Engineer: The target is a bacterial polymerase beta nucleotidyltransferase domain-containing protein: MELKYYPADKLKEEILKILNKYLDLSKYKVFFFGSRVYGNFDDRGDVDVGIEGPEIPVEIKFKIEEELENLPILYKIDFVDFNNVDEDFKKIAKKKVEYIN

The starting nanobody, numbered sequentially, is: EVQLVESGGGLVQPGGSLRLSCAASGFNFSKFQMYWVRQAPGKGLEWVATISSSGSSTYYVDSVKGRFTISRDNAKKSLYLQMNSLRAEDTAVYYCARYEHVLISPPFDYRAKLYRGQGTLVTVSS

Predicted structure:
Amino acid sequence: MELKYYPADKLKEEILKILNKYLDLSKYKVFFFGSRVYGNFDDRGDVDVGIEGPEIPVEIKFKIEEELENLPILYKIDFVDFNNVDEDFKKIAKKKVEYIN
Amino acid sequence: EVQLVESGGGLVQPGGSLRLSCAASGFNFSKFQMYWVRQAPGKGLEWVATISSSGSSTYYVDSVKGRFTISRDNAKKSLYLQMNSLRAEDTAVYYCARYEHVLISPPFDYRAKLYRGQGTLVTVSS
Repeated sequence: MELKYYPADKLKEEILKILNKYLDLSKYKVFFFGSRVYGNFDDRGDVDVGIEGPEIPVEIKFKIEEELENLPILYKIDFVDFNNVDEDFKKIAKKKVEYIN
Repeated sequence: EVQLVESGGGLVQPGGSLRLSCAASGFNFSKFQMYWVRQAPGKGLEWVATISSSGSSTYYVDSVKGRFTISRDNAKKSLYLQMNSLRAEDTAVYYCARYEHVLISPPFDYRAKLYRGQGTLVTVSS
């Protein structure tokens, strides 16, 4: 995955830093998915981040989303808990992913 | 087909209580976190409360904390909102809701979609 206005490796580090505040990341798979992984993207479109693993408390998801929103970047991060998607979405979205952790 | 049917609304005096119910069908209810949202007359939708898929965690908008309790029964595919110490500003249509990520036309674009029922009216008035 490439980003026109921010180093992708720096973004990975910032995402993992935020997640690690709240989650034991050894229990989770975190990945980029969506149009940016497929190479068909708008430079200002969302960056799609998926997570799979144990159930995350809803308060923790709100805190994670708030910190991701506050990152000083042009991209909006769409944080998707893959425990909360239907099986068809999950199957299609996971055909091509870029693992972060 | 996702269906959500709210009930339990009515007219109540300030300080009163109501318990809202939502019957869910057409999806694996126990897999999804659920929401109560409300719409006051002439206003947009306001998020009220969220509960995790297992029911183990909850989160509320500040204006209802300590007065409202969201709960679920996964065996009965039901969602509840216990509303205590009701105030005039709680007057609204209340909706049981679920967000779902829906694939749209190629390339693999998607968006979050709100599924909700018809709503149940709560009126708090003396």

Analyst: All structures and binding effects here come from computation, not measurement.

Engineer: Binder P107, in CDR3, has no steady target contact. True or false: P107->N strengthens predicted binding.

Analyst: False; predicted binding is essentially unchanged. N107 finds no steady partner either, which may explain it, although binder F108 gains contact with target A93. The starting design remains the current lead.

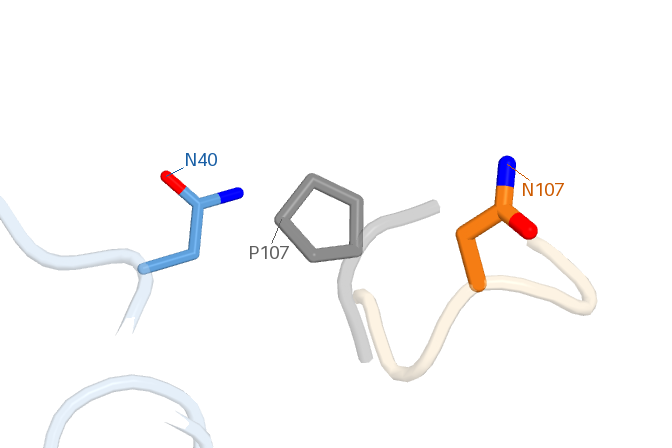
P107->N and target N40, with the old side chain gray, the new one orange and the target blue. These views use one predicted model apiece and draw its polar contacts as dashes; some don't hold up in repeat predictions, and the text doesn't count them.

Engineer: Binder Y59 rests against target E59 and F62, and binder L103 against target I92. With Y59->W + L103->N, is the binder predicted to become less sticky?

Analyst: Yes, far less sticky. The mutant cannot be placed reliably on the target, so contacts don't reveal which mutation is responsible.

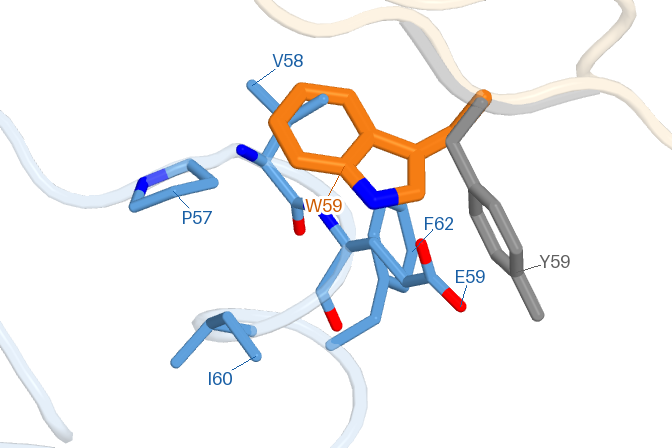
Y59->W overlaid on the earlier pose, with target E59 and F62.

Engineer: Binder T50 touches target V58 and F62, and binder S52 hydrogen-bonds to target E55. Binder E100 lies near the like-charged target D86, and binder L103 meets target I92. Would T50->W + S52->W + E100->Y + L103->F bind less well than the current lead?

Analyst: Yes, less well, as modelled. On the target, W50 keeps only V58, W52 covers E55, I56 and P57, Y100 grazes D86, and F103 reaches F89, I92 and A93. Binder S53 gains a hydrogen bond, but binder Q33, S54 and S57 lose theirs to target K61, E55 and V58. Added bulk may disturb that network, though no mutation is isolated.

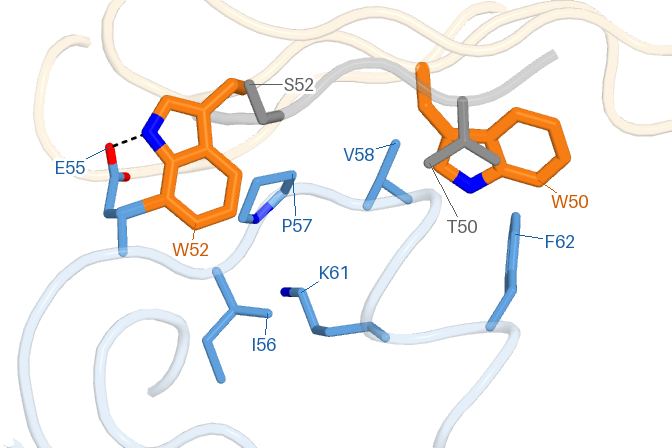
S52->W + T50->W, with target E55, I56, P57, V58 and F62.

Engineer: Binder Q33, in CDR1, touches target V58 and hydrogen-bonds to target K61 and N84. Does Q33->W represent an improvement?

Analyst: No, a large predicted regression, with no dependable binding geometry. A bulky indole probably cannot replace those polar contacts.

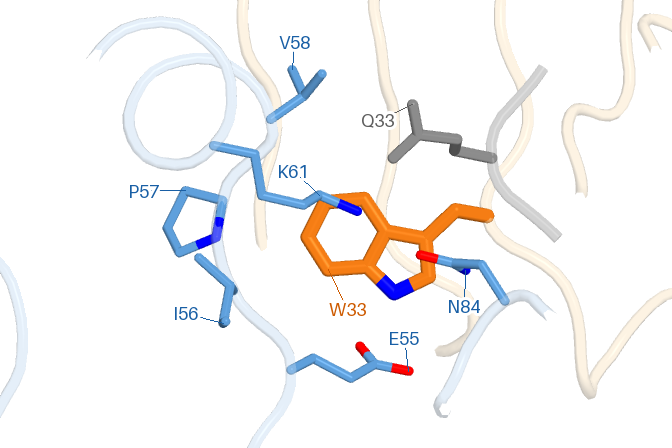
Q33->W, with target V58, K61 and N84.

Engineer: Binder H101, in CDR3, sits against target V80 and F89. Is H101->V worth pursuing?

Analyst: No, it is predicted to bind far worse, and its placement is uncertain. Valine may be too short to reach this hydrophobic patch.

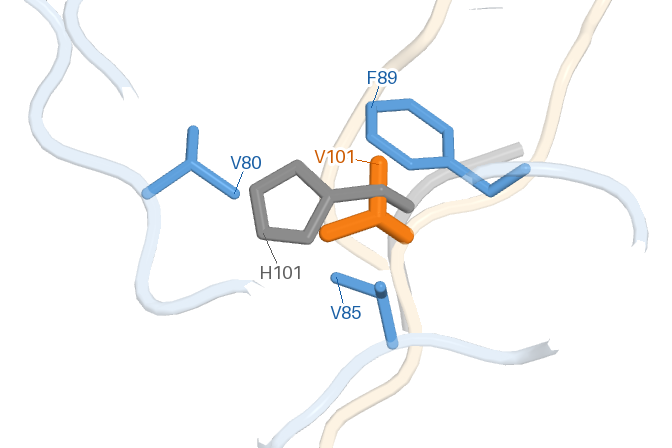
H101->V, with target V80, V85 and F89.

Engineer: Binder Y110, in CDR3, lies against target F33 and F89. True or false: Y110->H strengthens binding.

Analyst: False; computed binding is about the same. H110 keeps both aromatic neighbours and adds a hydrogen bond to target D48, whose benefit may be offset by the cost of shedding water. Tyrosine stays.

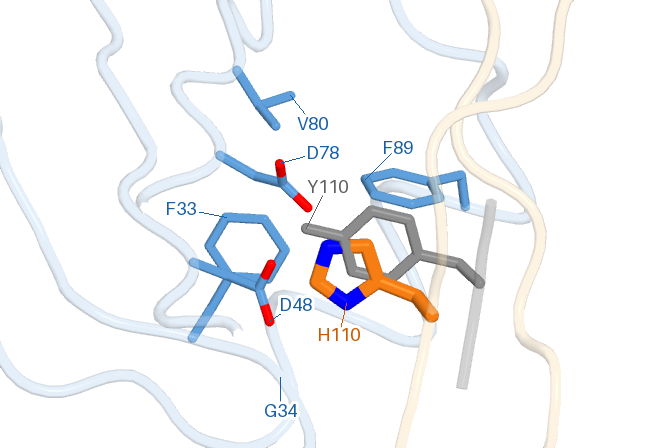
Y110->H, with target F33, D48 and F89.

Engineer: Binder S53, in CDR2, only brushes target E55. With S53->K, does the binder become less sticky?

Analyst: Yes, much less sticky in the prediction, with no trustworthy pose. Despite the nearby acid, this loop may lack room for a long lysine.

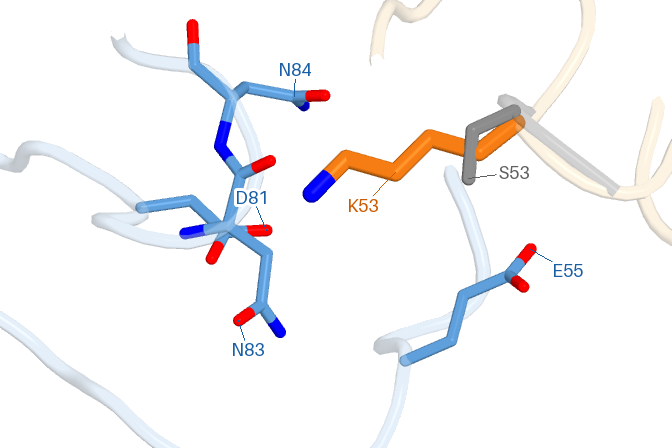
S53->K overlaid on the earlier pose, with target E55, D81, N83 and N84.

Engineer: Binder F32 covers target N84, V85 and D86, and binder S54 hydrogen-bonds to target E55. Binder H101 meets target V80 and F89, and binder F108 meets target Y38. Would F32->S + S54->R + H101->F + F108->W bind less well than the current lead?

Analyst: Yes, it is expected to bind less well. No clear arrangement emerges, so the loss cannot be traced to any one mutation.

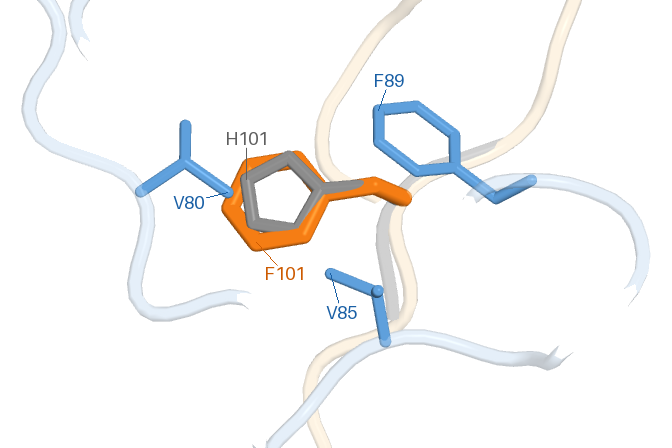
H101->F, with target V80, V85 and F89.

Engineer: Binder N28, in CDR1, has no steady partner. Target E55 is grazed by binder S53 and hydrogen-bonded by binder S56, while binder H101 touches target V80 and F89. Does N28->D + S53->G + S56->A + H101->Y represent an improvement?

Analyst: Yes, a predicted improvement, and this mutant becomes the current lead. Y101 spans target V80, V85 and F89. The backbones of binder G53 and S54 now hydrogen-bond to target E55, and binder S52 presses against it, while A56 gives up its bond. D28 stays unengaged, and binder E100 is no longer close to target D86 in this model. Fuller hydrophobic coverage and a snugger loop around the acid may both help, but their shares are unknown.

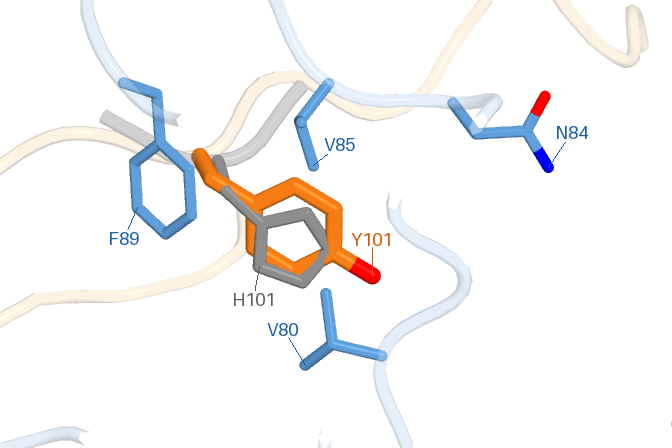
H101->Y, with target V80, N84, V85 and F89.

Engineer: Binder S52 both touches and hydrogen-bonds to target E55. Is S52->A worth pursuing?

Analyst: No, modelled binding is far worse, without a reliable pose. Alanine removes only the hydroxyl, suggesting that this hydrogen bond anchors CDR2.

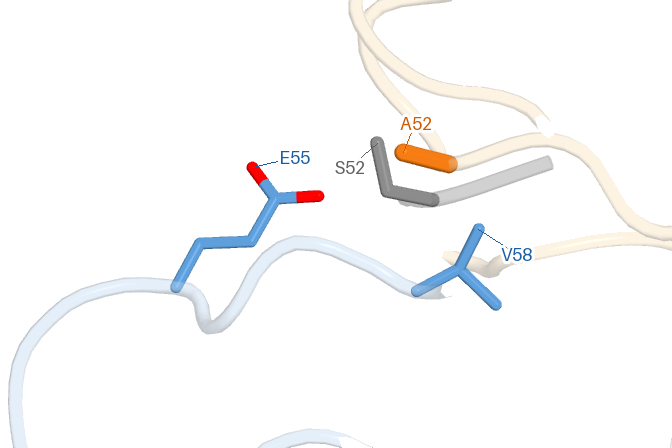
S52->A, with target E55 and V58.

Engineer: Binder S52 holds target E55, and binder F108 now lies against target G34, S35 and Y38. True or false: S52->L + F108->M strengthens binding.

Analyst: False; predicted binding gets much weaker. L52 touches target E55 without a hydrogen bond, and M108 meets target F33, G34, F89 and A93. The binder shifts, gaining contacts around target I56 and V58 while its F32 leaves target N84, V85 and D86. The missing hydroxyl is again a plausible cause, though methionine may contribute.

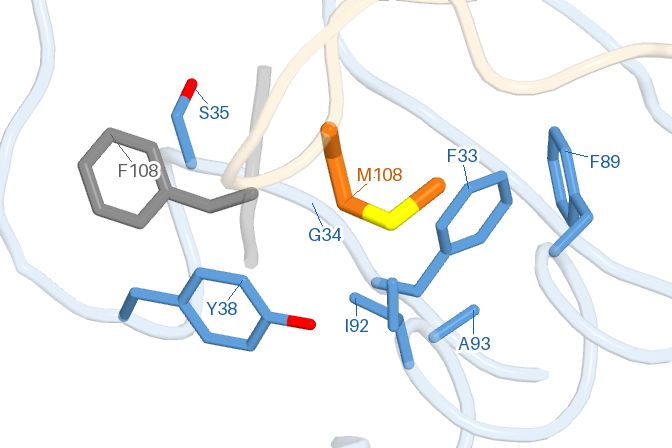
F108->M, with target F33, G34, Y38, F89 and A93.

Engineer: Binder L103, in CDR3, now contacts target F89 and I92. With L103->I, does the binder become less sticky?

Analyst: No, it is predicted to become stickier, and I103 joins the current lead. Its partners are the same, so the contacts don't explain the gain. Branching nearer the backbone might steady the loop.

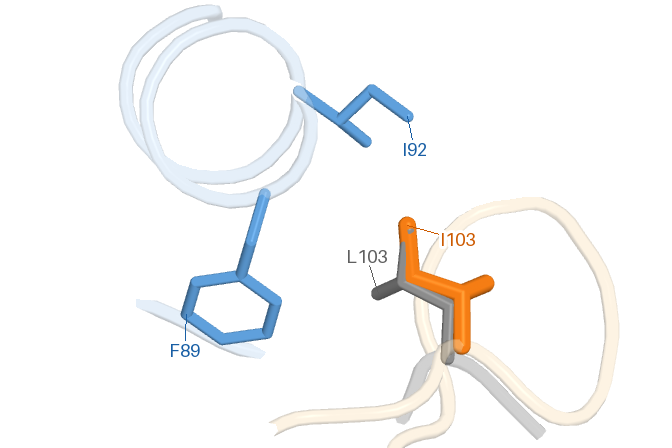
L103->I, with target F89 and I92.

Engineer: Binder Q33 touches target V58 and hydrogen-bonds to target K61 and, through backbone, N84. Binder D109 skims target S35. Would Q33->D + D109->P bind less well than the current lead?

Analyst: No, it is expected to bind better, and both mutations are carried forward. D33 forms a salt bridge with target K61 and nestles against target N84, keeping the backbone bond. P109 has no steady contact. The charge pair may outweigh repulsion from nearby target D81, but proline could also help by stiffening CDR3.

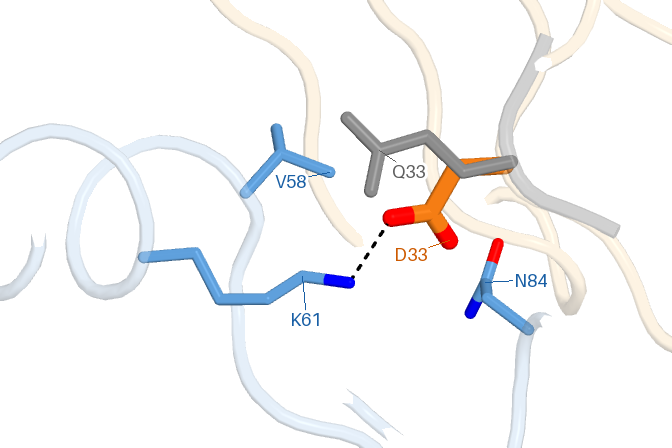
Q33->D, with target V58, K61 and N84.

Engineer: Binder P107 now leans on target Y38. Does P107->D represent an improvement?

Analyst: No; computed binding is neither better nor worse, so proline stays. D107 just reaches target N40, while binder F108 trades target S35 for I92. Like the asparagine mutant, this suggests a tolerant position.

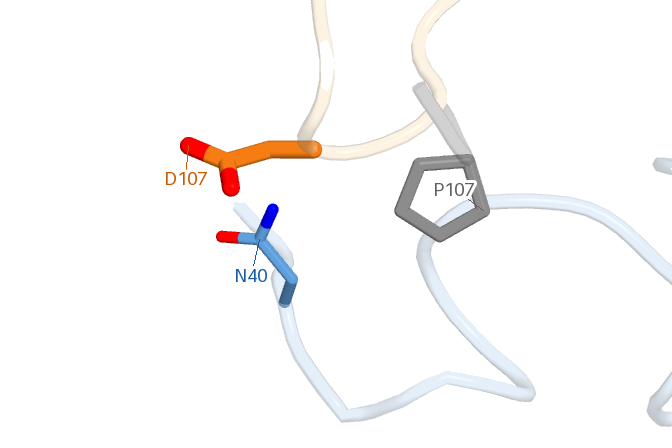
P107->D and target N40, with the old binder overlaid on the new pose.

Engineer: Binder T50, in CDR2, sits against target V58 and F62. Is T50->W worth pursuing by itself?

Analyst: No, it is predicted to bind far worse and has no convincing placement. Both mutants with tryptophan here lose ground, suggesting that this spot suits a compact side chain.

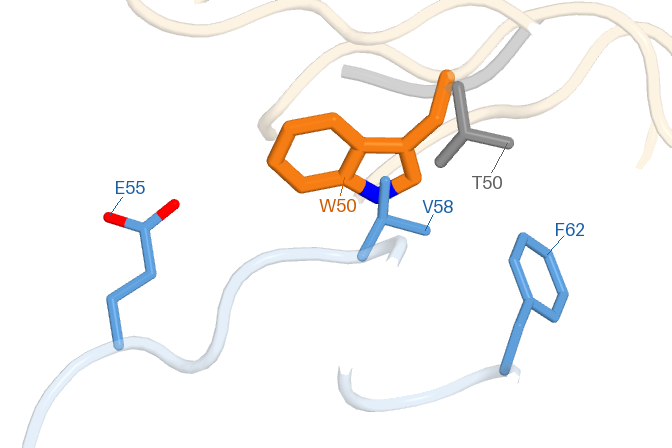
T50->W, with target E55, V58 and F62.

Engineer: Binder Y59, in CDR2, contacts target E59 and F62. True or false: Y59->F strengthens binding.

Analyst: False; modelled binding is essentially unchanged. Phenylalanine keeps both contacts, so the ring probably matters more than the hydroxyl. The current lead keeps tyrosine.

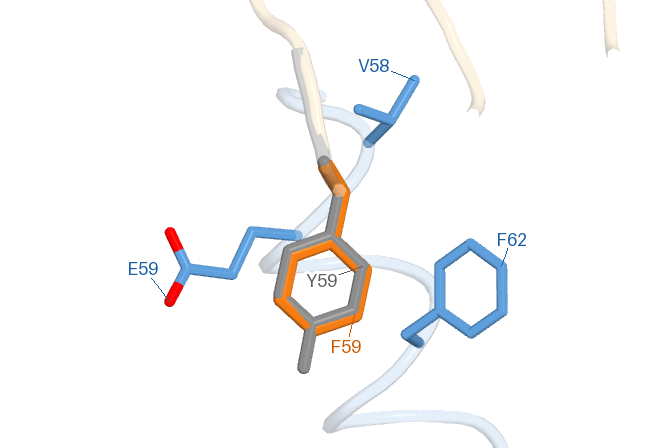
Y59->F, with target V58, E59 and F62.

Engineer: Binder D33 pairs with target K61, and binder E100 is again near target D86. Binder Y101 covers target V80, V85 and F89, while binder F108 touches target F33, G34, S35, Y38 and A93. With D33->N + E100->P + Y101->F + F108->P, does the binder become less sticky?

Analyst: Yes, far less sticky by prediction, and its position is unresolved. Losing the salt bridge, trimming the aromatics or constraining CDR3 with prolines could each contribute.

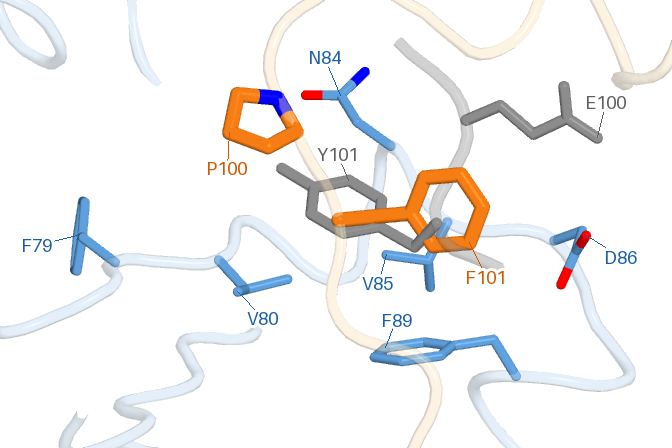
Y101->F + E100->P, with target V80, V85, D86 and F89.

Engineer: Binder S30 in CDR1 and V102, I104 and S105 in CDR3 all lack steady target contacts. Would S30->G + V102->I + I104->L + S105->T bind less well than the current lead?

Analyst: No, about as well in the model. Only I102 reaches the target, grazing its F89, so these mild changes probably lie too far from the interface to matter. None is kept.

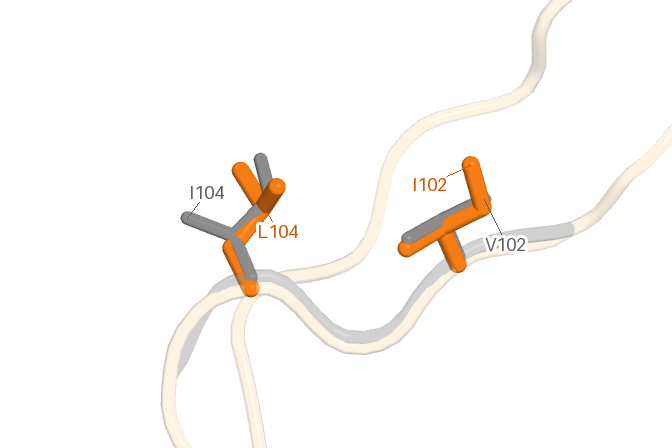
V102->I + I104->L, with no target residue close enough to draw.

Engineer: Binder K31 brushes target N83 and N84, binder Y59 meets target E59 and F62, and binder I103 meets target F89 and I92. Binder F108 occupies the patch around target G34 and Y38. Does K31->Y + Y59->W + I103->Y + F108->E represent an improvement?

Analyst: No, a large predicted regression, with no credible pose. A charge in place of the ring at 108 may be costly, as may larger rings elsewhere. Both mutants containing Y59->W fare badly, but neither isolates it.

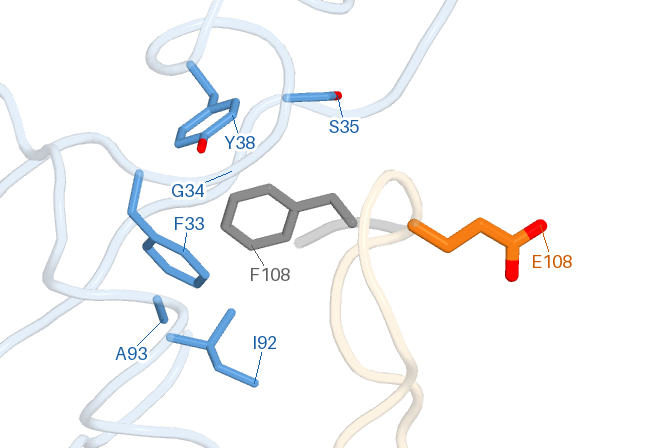
F108->E overlaid on the earlier pose, with target F33, G34, S35, Y38 and A93.

Engineer: Which design is best overall?

Analyst: The one carrying N28->D + Q33->D + S53->G + S56->A + H101->Y + L103->I + D109->P. It is predicted to bind far better than the start, with a confidently modelled interface: EVQLVESGGGLVQPGGSLRLSCAASGFDFSKFDMYWVRQAPGKGLEWVATISGSGASTYYVDSVKGRFTISRDNAKKSLYLQMNSLRAEDTAVYYCARYEYVIISPPFPYRAKLYRGQGTLVTVSS

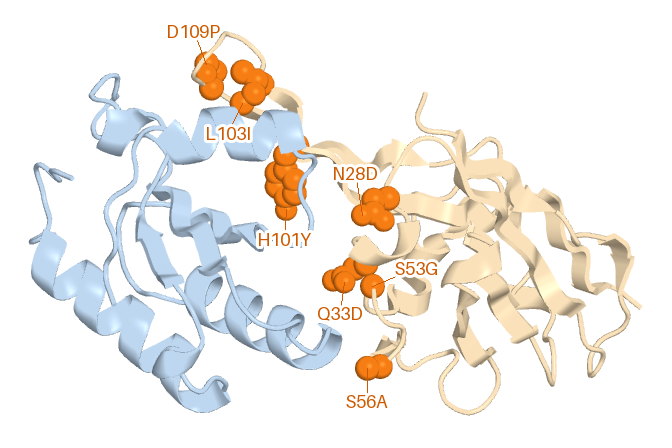
The final complex, with the target pale blue, the binder pale orange and the changed side chains as orange spheres.

Engineer: What does this target want from a binder?

Analyst: The predictions favor a compact CDR2 around target E55, with the hydroxyl of binder S52 and backbone bonds from G53 and S54. They favor a small binder T50 against target V58 and F62, with binder W47 and either tyrosine or phenylalanine at 59 also covering F62. In CDR1, binder F32 lies along target N84 to D86, and an acid at 33 pairs with target K61, though its benefit is not separated from that of binder P109.

In CDR3, they favor tyrosine at 101 and isoleucine at 103 on the hydrophobic patch around target F89, phenylalanine at 108 beside target Y38, and tyrosine or histidine at 110. Binder position 107 tolerates change without gain. They disfavor tryptophan at binder 33 or 50, lysine at 53, valine at 101 and loss of the hydroxyl at 52.